Interviewer: The target is a MerR family transcriptional regulator, with this sequence: MQIHGELLDEAALTLEELARACAVEPDWVVRHVSSGALLCSVTAAPIVVDAAGAATAAPPHAWRFASGELRRALHLLRVERDFEADEELAALVVDLCEEVRRLKSRLHSAGAP

The starting design is a minibinder with this sequence: SNLRFNARRLKAYLKKHGPKSPELQKLLKKYDVQDELDSDDEDVDPRFLMVILDFLRQVLERAFAGGADSDAEFDDEFDDAFDEVSDLVN

Backbone model:
């Protein structure tokens, strides 16, 4: 097994571990992976993406979530609960926040030709 | 950049579901862009971008102000990025 450059991140979380860390039901996580709001990998094989772009062909117990996805899940949950946003709106909000950070990085570079 | 792309996604979301959030309803009225939701134009009115930025600022203030401890590193980066884009639009 090859260890990525983030060696000190021991292992990705399982579905149950992610749900527990966010204090949500596992079904919450399943819905957000199905909608594309969360991304995962699988322990056995790469995710097979169908024509609809769904990345959930693998069974949920095979899903693994990196620490970055835990952070994203916590963001999604906070937006959903604090603003009564559904999963689609929360994903849009988090995506917009990431774009805001990207624009800041571009401005900091100041006219990179 | 994905800002315009994500703004179009939010516009499409609001056309489909309506602005159910009281915060979004107030902002759409504040910037006088209710007609933007009736438009089929793919281009996003700059005033709608202001709605988006103002809404994101409210999200940051509420999502993190209610916690007992809010020293998460991503919170600081979030606030900094929001302020920079707000300066750009203004």
């Amino acid at each position: 097994m090859q260890i990525h450059g983030e060696l000190l991140d021991e292992a990705a979380l399982t579905l149950e571990e992610l749900a527990r860390a966010c204090a949500v039901e596992p079904d919450w996580v399943v819905r957000h992976v199905s909608s594309g709001a969360l991304l995962c990998s699988v322990t056995a094989a790469p995710i097979v993406v169908d024509a609809a772009g769904a990345a959930t062909a693998a069974p949920p117990h095979a899903w693994r979530f990196a620490s970055g996805e835990l952070r994203r899940a916590l963001h999604l949950l906070r937006v959903e609960r604090d603003f009564e946003a559904d999963e689609e709106l929360a994903a849009l909000v988090v995506d917009l926040c990431e774009e805001v950070r990207r624009l800041k990085s571009r401005l900091h570079s100041a006219g990179a030709p | 950049s994905n800002l315009r792309f994500n703004a179009r996604r939010l516009k499409a979301y609001l056309k489909k579901h309506g602005p159910k959030s009281p915060e979004l309803q107030k902002l759409l009225k504040k910037y006088d862009v209710q007609d933007e939701l009736d438009s089929d134009d793919e281009d996003v009115d700059p005033r709608f971008l202001m709605v988006i930025l103002d809404f994101l600022r409210q999200v940051l203030e509420r999502a993190f102000a209610g916690g007992a401890d809010s020293d998460a590193e991503f919170d600081d980066e979030f606030d900094d990025a929001f302020d920079e884009v707000s300066d750009l639009v203004n």

All structures and binding outcomes here come from computation, and none is a measurement.

What happens with the binder substitution Y13K?

Designer: Tyr13, in the binder's helix 1, hydrogen-bonds to target Asp86 and rests against Asp86, Glu88, Leu89 and Leu92. Lysine is predicted to destabilize the complex, so the starting design remains the reference, the best design so far. The variant cannot be placed reliably on the target. Presumably a flexible, charged chain is a poor replacement for the ring and its hydroxyl.

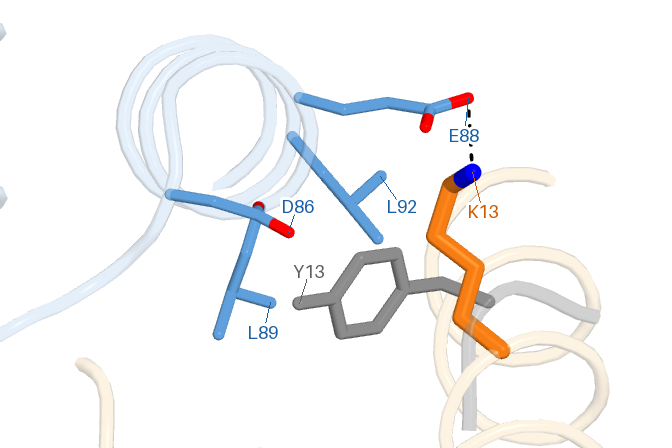
Y13K is shown with the old side chain in gray, the new one in orange, and target Asp86, Glu88, Leu89 and Leu92 in blue. Dashes in these pictures mark polar contacts in a single prediction; the description keeps to bonds found in a majority of the models.

Interviewer: What about L10A, in the same helix?

Designer: Leu10 only grazes target Leu89, Leu92 and Leu96. Alanine is predicted to stabilize the complex greatly, and this variant becomes the reference. Ala10 just brushes Leu92, but the binder shifts. Its Lys16 gains a salt bridge to target Glu88, its Ile52 meets target Leu89, and its Asn6 moves from target Leu96 to Leu92. Binder Tyr13 and Glu23 leave target Leu92 and Phe83, respectively. The smaller side chain may let the helices settle more comfortably.

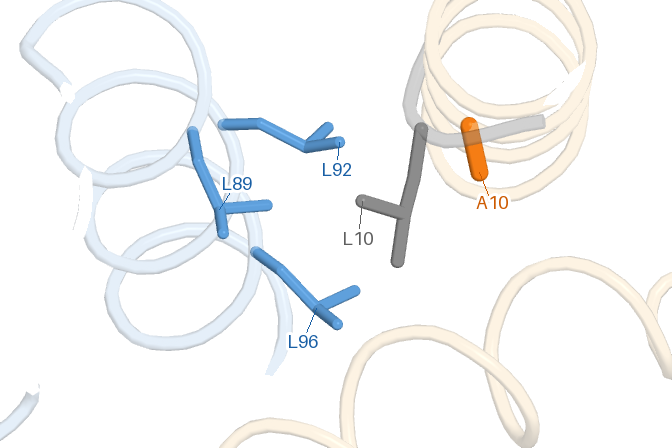
L10A is shown with target Leu89, Leu92 and Leu96.

Interviewer: How does E77V compare?

Designer: Glu77, in binder helix 5, forms salt bridges with target Arg71 and Arg101 and lies against the latter. Predicted stability is about the same, so the reference stays. Val77 contacts target Cys97 and Arg101, and that nonpolar packing may offset the lost charge pairing.

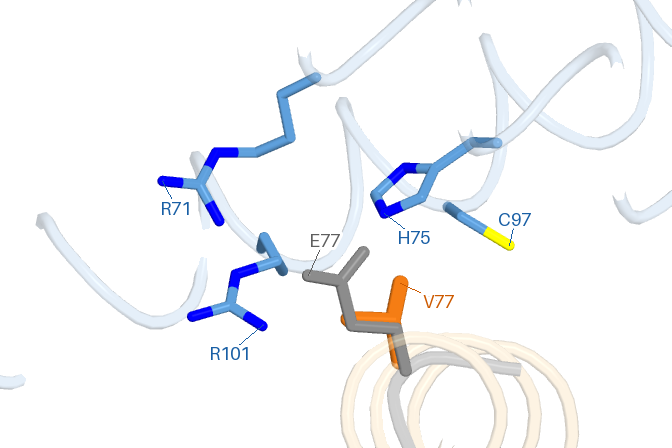
E77V appears beside target Arg71, His75, Cys97 and Arg101.

Interviewer: And D80E?

Designer: Asp80, also in helix 5, makes a salt bridge with target Lys104. The substitution is predicted to destabilize the complex severely. Glu80 keeps the bridge, but those from binder Lys16 to target Glu88 and binder Glu73 to target Arg71 disappear, as does binder Val85's contact with target Leu96. Accommodating the extra methylene may disturb the fit elsewhere.

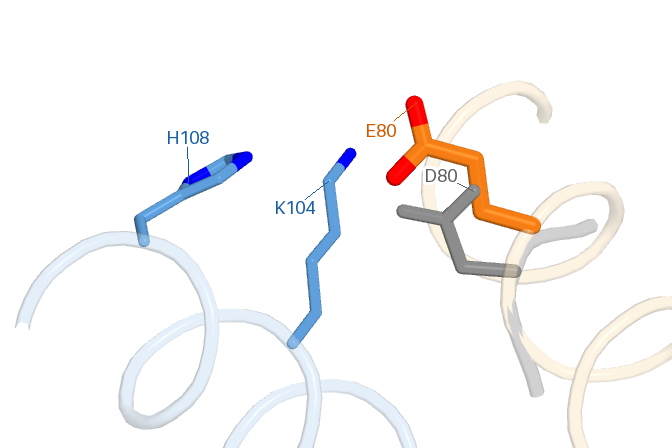
D80E is shown with target Lys104 and His108, with the old binder laid onto the new pose.

Interviewer: What does Y13R do?

Designer: In this reference, binder Tyr13 lies against target Asp86, Glu88 and Leu89. Arginine is predicted to destabilize the complex greatly, and no dependable binding arrangement emerges. Lysine and arginine both lose despite the nearby acids, which suggests that this patch favors tyrosine's shape over a positive charge.

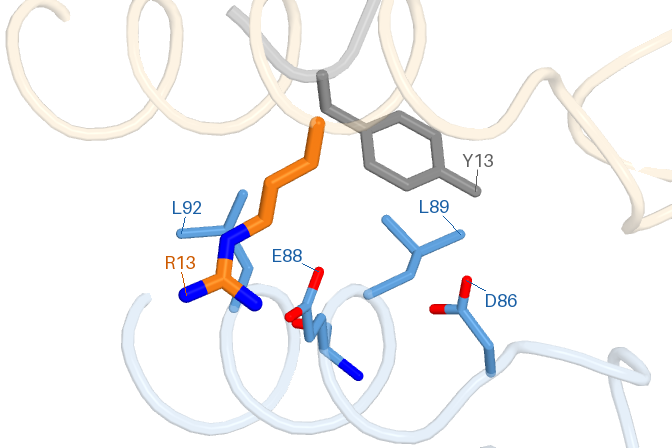
Y13R is drawn with target Asp86, Glu88, Leu89 and Leu92.

Interviewer: How does F74H fare?

Designer: Phe74, in binder helix 5, nestles among target His75, Arg78, Val79 and Phe83. Histidine is predicted to destabilize the complex. It holds no lasting target contact, probably because its smaller, polar ring suits this surface poorly. Binder Asp75 gains a hydrogen bond to target His75 and binder Glu77 shifts its packing from target Arg101 to Cys97, while binder Glu73 loses its bridge to target Arg71.

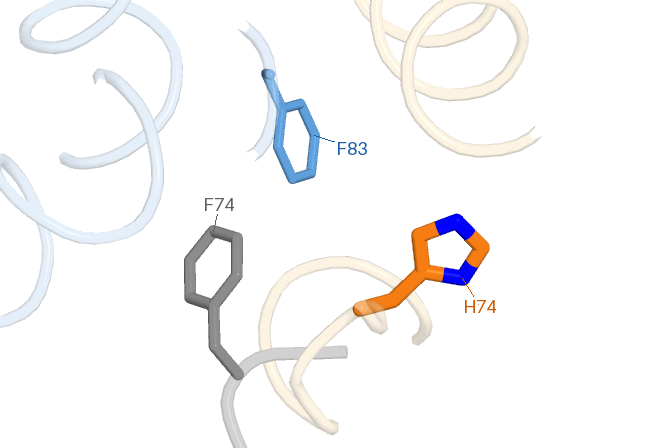
F74H is shown with target Phe83, with the old binder superimposed on the new pose.

Interviewer: What about E84Q?

Designer: Glu84, in binder helix 5, touches target Val100. Predicted stability hardly changes, and the substitution is not kept. Gln84 still touches Val100, although binder Val85 leaves target Leu96. The packing here probably depends on the carbon stem that both side chains share.

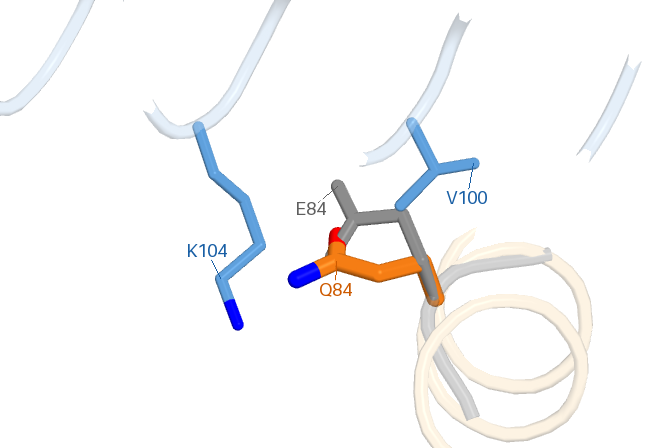
E84Q appears with target Val100 and Lys104.

Interviewer: And L56F?

Designer: Leu56, in binder helix 4, sits against target Phe83 and Val93. The complex is predicted to be about as stable as before, so leucine stays. Phe56 keeps those partners and adds target Val79, while target Leu96 gains binder Asn6 and loses binder Val85. There seems to be room for a ring, without any net benefit.

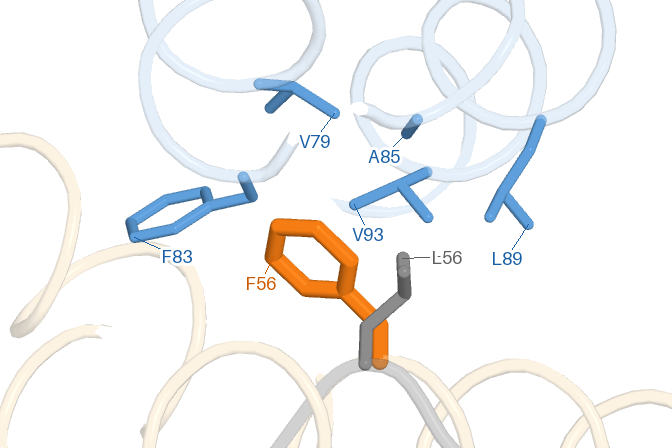
L56F is shown among target Val79, Phe83, Ala85, Leu89 and Val93.

Interviewer: What happens with R9W?

Designer: Arg9, in binder helix 1, lies along target Leu92 and forms a salt bridge with Asp95. Tryptophan is predicted to destabilize the complex sharply, leaving the binder's placement uncertain. Arginine offers both a nonpolar stem and a charged tip. A bulky indole cannot make the salt bridge and may also fit badly.

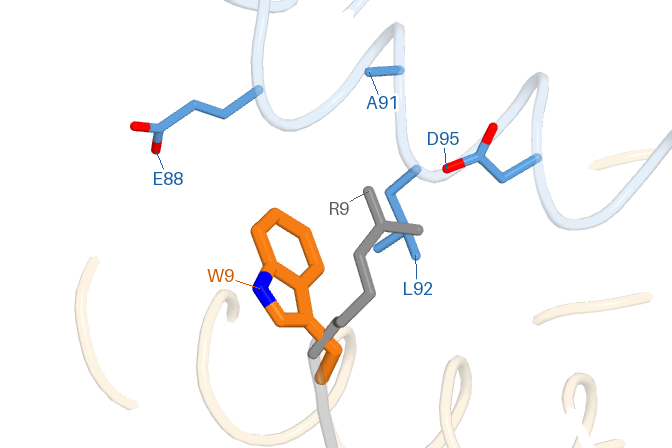
R9W is drawn with target Glu88, Ala91, Leu92 and Asp95.

Interviewer: How about V59F?

Designer: Val59, in binder helix 4, contacts target Phe83. The prediction is essentially unchanged, and the reference stands. Phe59 also meets Phe83, while packing is lost between binder Glu77 and target Arg101, and between binder Val85 and target Leu96. Extra hydrophobic bulk apparently adds little here.

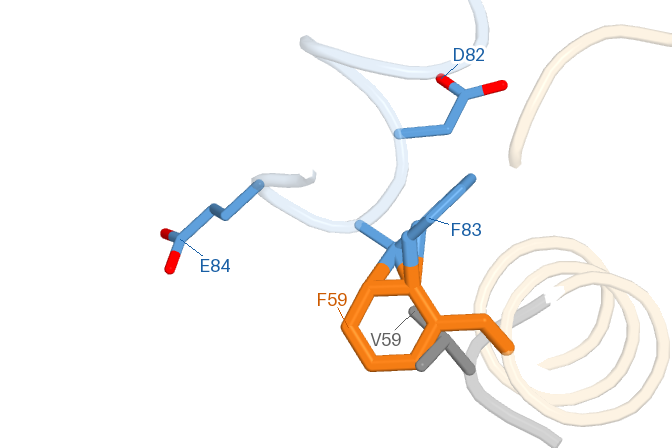
V59F appears beside target Asp82, Phe83 and Glu84.

Interviewer: What does F78I do?

Designer: Phe78, in binder helix 5, presses against target Val93. This substitution is predicted to destabilize the complex. Ile78 only skims target Phe83 and Cys97. Binder Lys16 also loses its bridge to target Glu88, and binder Val85 its contact with target Leu96. The shorter, branched side chain probably cannot fill the ring's space.

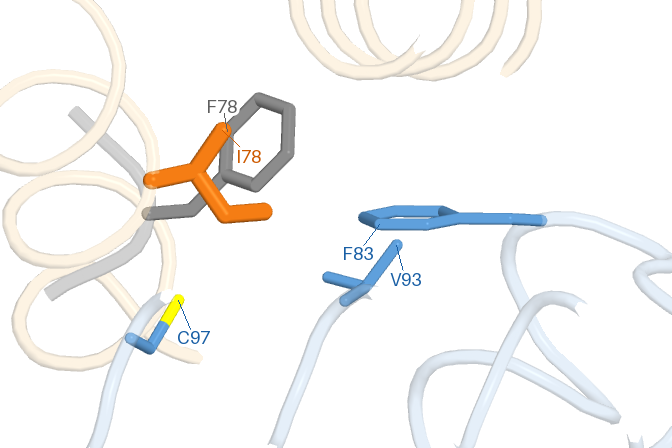
F78I is shown with target Phe83, Val93 and Cys97.

Interviewer: And F74I?

Designer: Binder Phe74 contacts target His75, Arg78, Val79 and Phe83. Isoleucine is predicted to destabilize the complex strongly. It retains only Arg78, and the bridge from binder Glu73 to target Arg71 goes. Taken with histidine, this suggests that the site needs a ring that is both large and nonpolar.

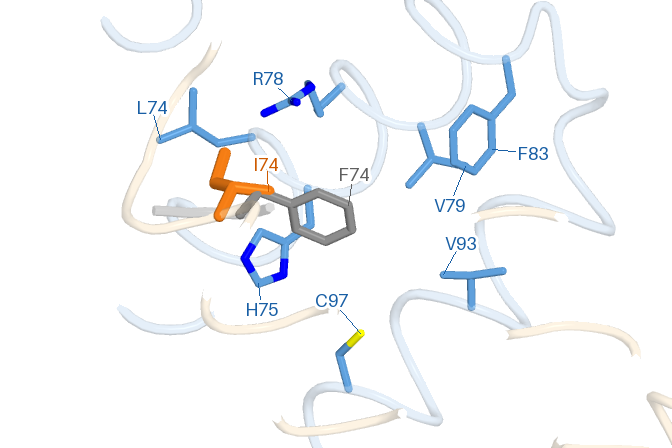
F74I is drawn among target Leu74, His75, Arg78, Val79, Phe83, Val93 and Cys97.

Interviewer: How does D80G fare?

Designer: Binder Asp80 pairs with target Lys104. A large destabilization is predicted with glycine, which makes no persistent target contact. Glycine may also loosen the helix. Since glutamate keeps the bridge and still loses heavily, aspartate's particular geometry may matter, though the contacts don't fully explain why.

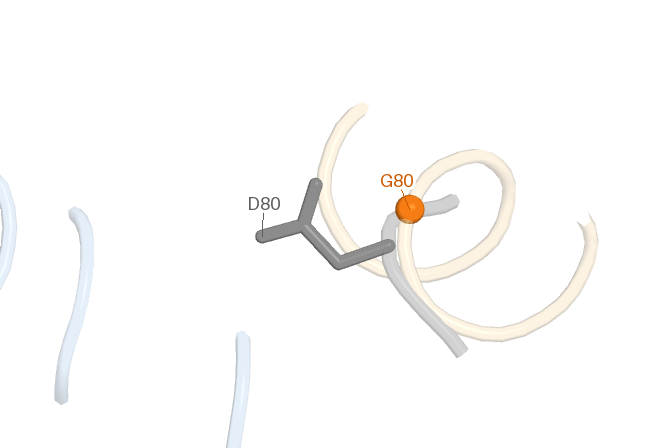
D80G is shown with the old binder laid onto the new pose and no target residue near enough to draw.

Interviewer: What about V59K?

Designer: Binder Val59 rests on target Phe83. Lysine is predicted to stabilize the complex, making L10A/V59K the reference. Lys59 still contacts Phe83. Binder Asn6 and Leu56 gain target Leu96 and Val79, respectively, while binder Glu77 and Val85 lose their packing against target Arg101 and Leu96. Unlike valine or phenylalanine, lysine may complement the nearby target Asp82 and Glu84 electrostatically, though no salt bridge to them appears.

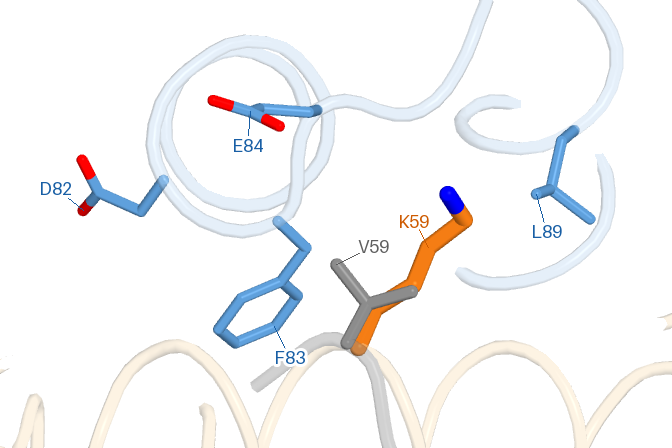
V59K appears with target Asp82, Phe83, Glu84 and Leu89.

Interviewer: What happens with L60M?

Designer: Leu60, in binder helix 4, also touches target Phe83. Methionine is predicted to stabilize the complex, so it joins the reference. Met60 keeps that contact, and binder Lys59, Phe64 and Ala72 gain target Leu89, Phe83 and Arg78, respectively. Binder Leu56 leaves Phe83, and binder Asp71 leaves Arg78. An unbranched, flexible side chain may help its neighbors arrange themselves around the target's ring.

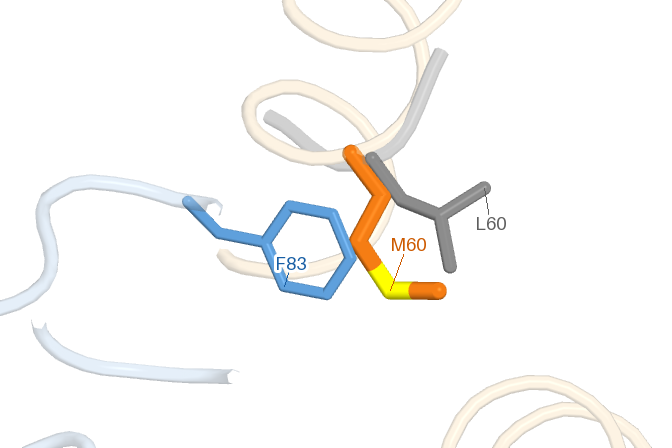
L60M is shown beside target Phe83.

Interviewer: And S70D?

Designer: Ser70, in a binder loop, has only glancing contact with target Arg78. No real change in stability is predicted, so serine stays. Asp70 is just as marginal, probably too loosely placed to profit from the opposite charge.

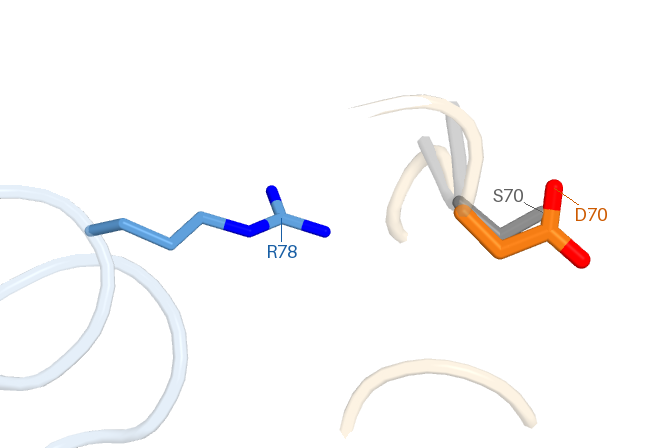
S70D is drawn with target Arg78.

Interviewer: How does S1T compare?

Designer: Ser1, at the binder's N-terminus, scarcely reaches target Glu99 and Arg102. The variant is predicted to be roughly level with the reference and is not carried forward. Thr1 has no consistent target contact, and binder Glu84 loses its bridge to target Lys104. The terminal residue seems to contribute little.

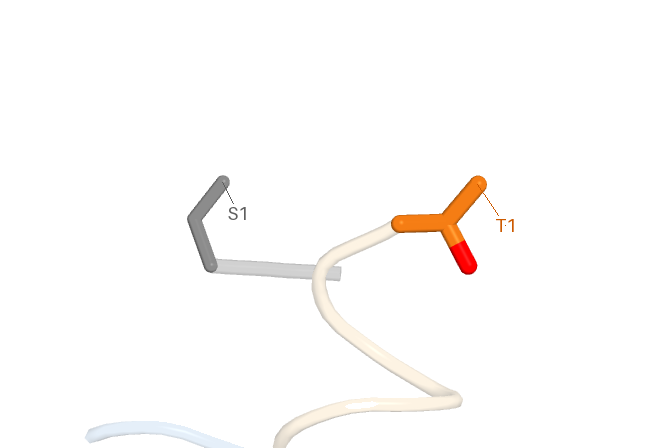
S1T is shown with the old binder overlaid on the new pose and no target residue within drawing range.

Interviewer: What does I52A do?

Designer: Ile52, in binder helix 4, lies against target Leu89 and Leu92. Predicted stability stays about the same, and the reference holds. Ala52 only brushes those residues and Val93. Binder Leu53 gains target Val93 and binder Leu56 regains target Phe83, while binder Leu3 leaves target Leu103. The neighboring leucines may compensate for the lost bulk.

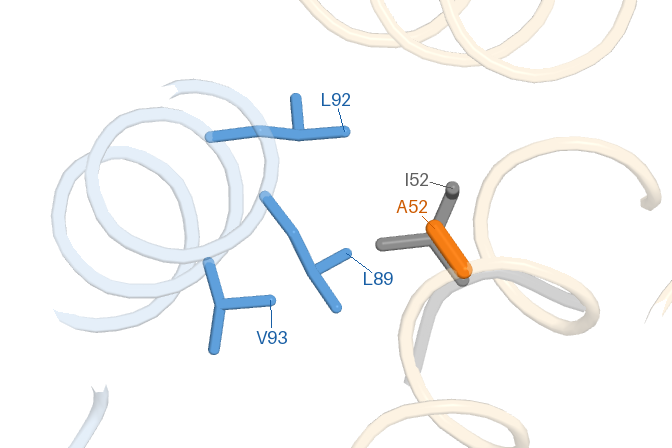
I52A appears with target Leu89, Leu92 and Val93.

Interviewer: Which design ranks best overall?

Designer: L10A/V59K/L60M is predicted to stabilize the complex greatly relative to the start, and its interface is modelled with confidence. Its sequence is: SNLRFNARRAKAYLKKHGPKSPELQKLLKKYDVQDELDSDDEDVDPRFLMVILDFLRQKMERAFAGGADSDAEFDDEFDDAFDEVSDLVN

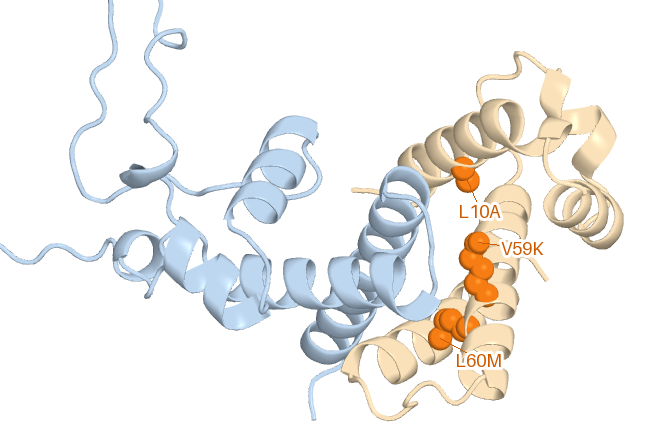
The whole complex shows the target in pale blue and the binder in pale orange, with the L10A/V59K/L60M side chains as orange spheres.

Interviewer: What does this target want from a binder?

Designer: The predictions favor nonpolar coverage of target Val79, Phe83, Leu89, Leu92, Val93, Leu96 and Cys97, bordered by charge pairs. On binder helix 5, they favor phenylalanine at 74 and 78, and aspartate at 80. On helix 1, they favor Arg9 reaching target Asp95, Tyr13 against target Asp86, Glu88 and Leu89, and a small alanine at 10. On helix 4, they favor flexible side chains: Lys59, which in this design lies against target Ala85 and Leu89, and Met60 against target Phe83.

Binder positions 1, 52, 56, 70, 77 and 84 tolerate the substitutions tried, without gain. The predictions argue against replacing the binder's Tyr13 with a positive residue, its Arg9 with tryptophan, or its Phe74 and Phe78 with smaller side chains. They also disfavor lengthening or removing the side chain of binder Asp80, where even a conservative change that keeps the salt bridge carries a large predicted cost.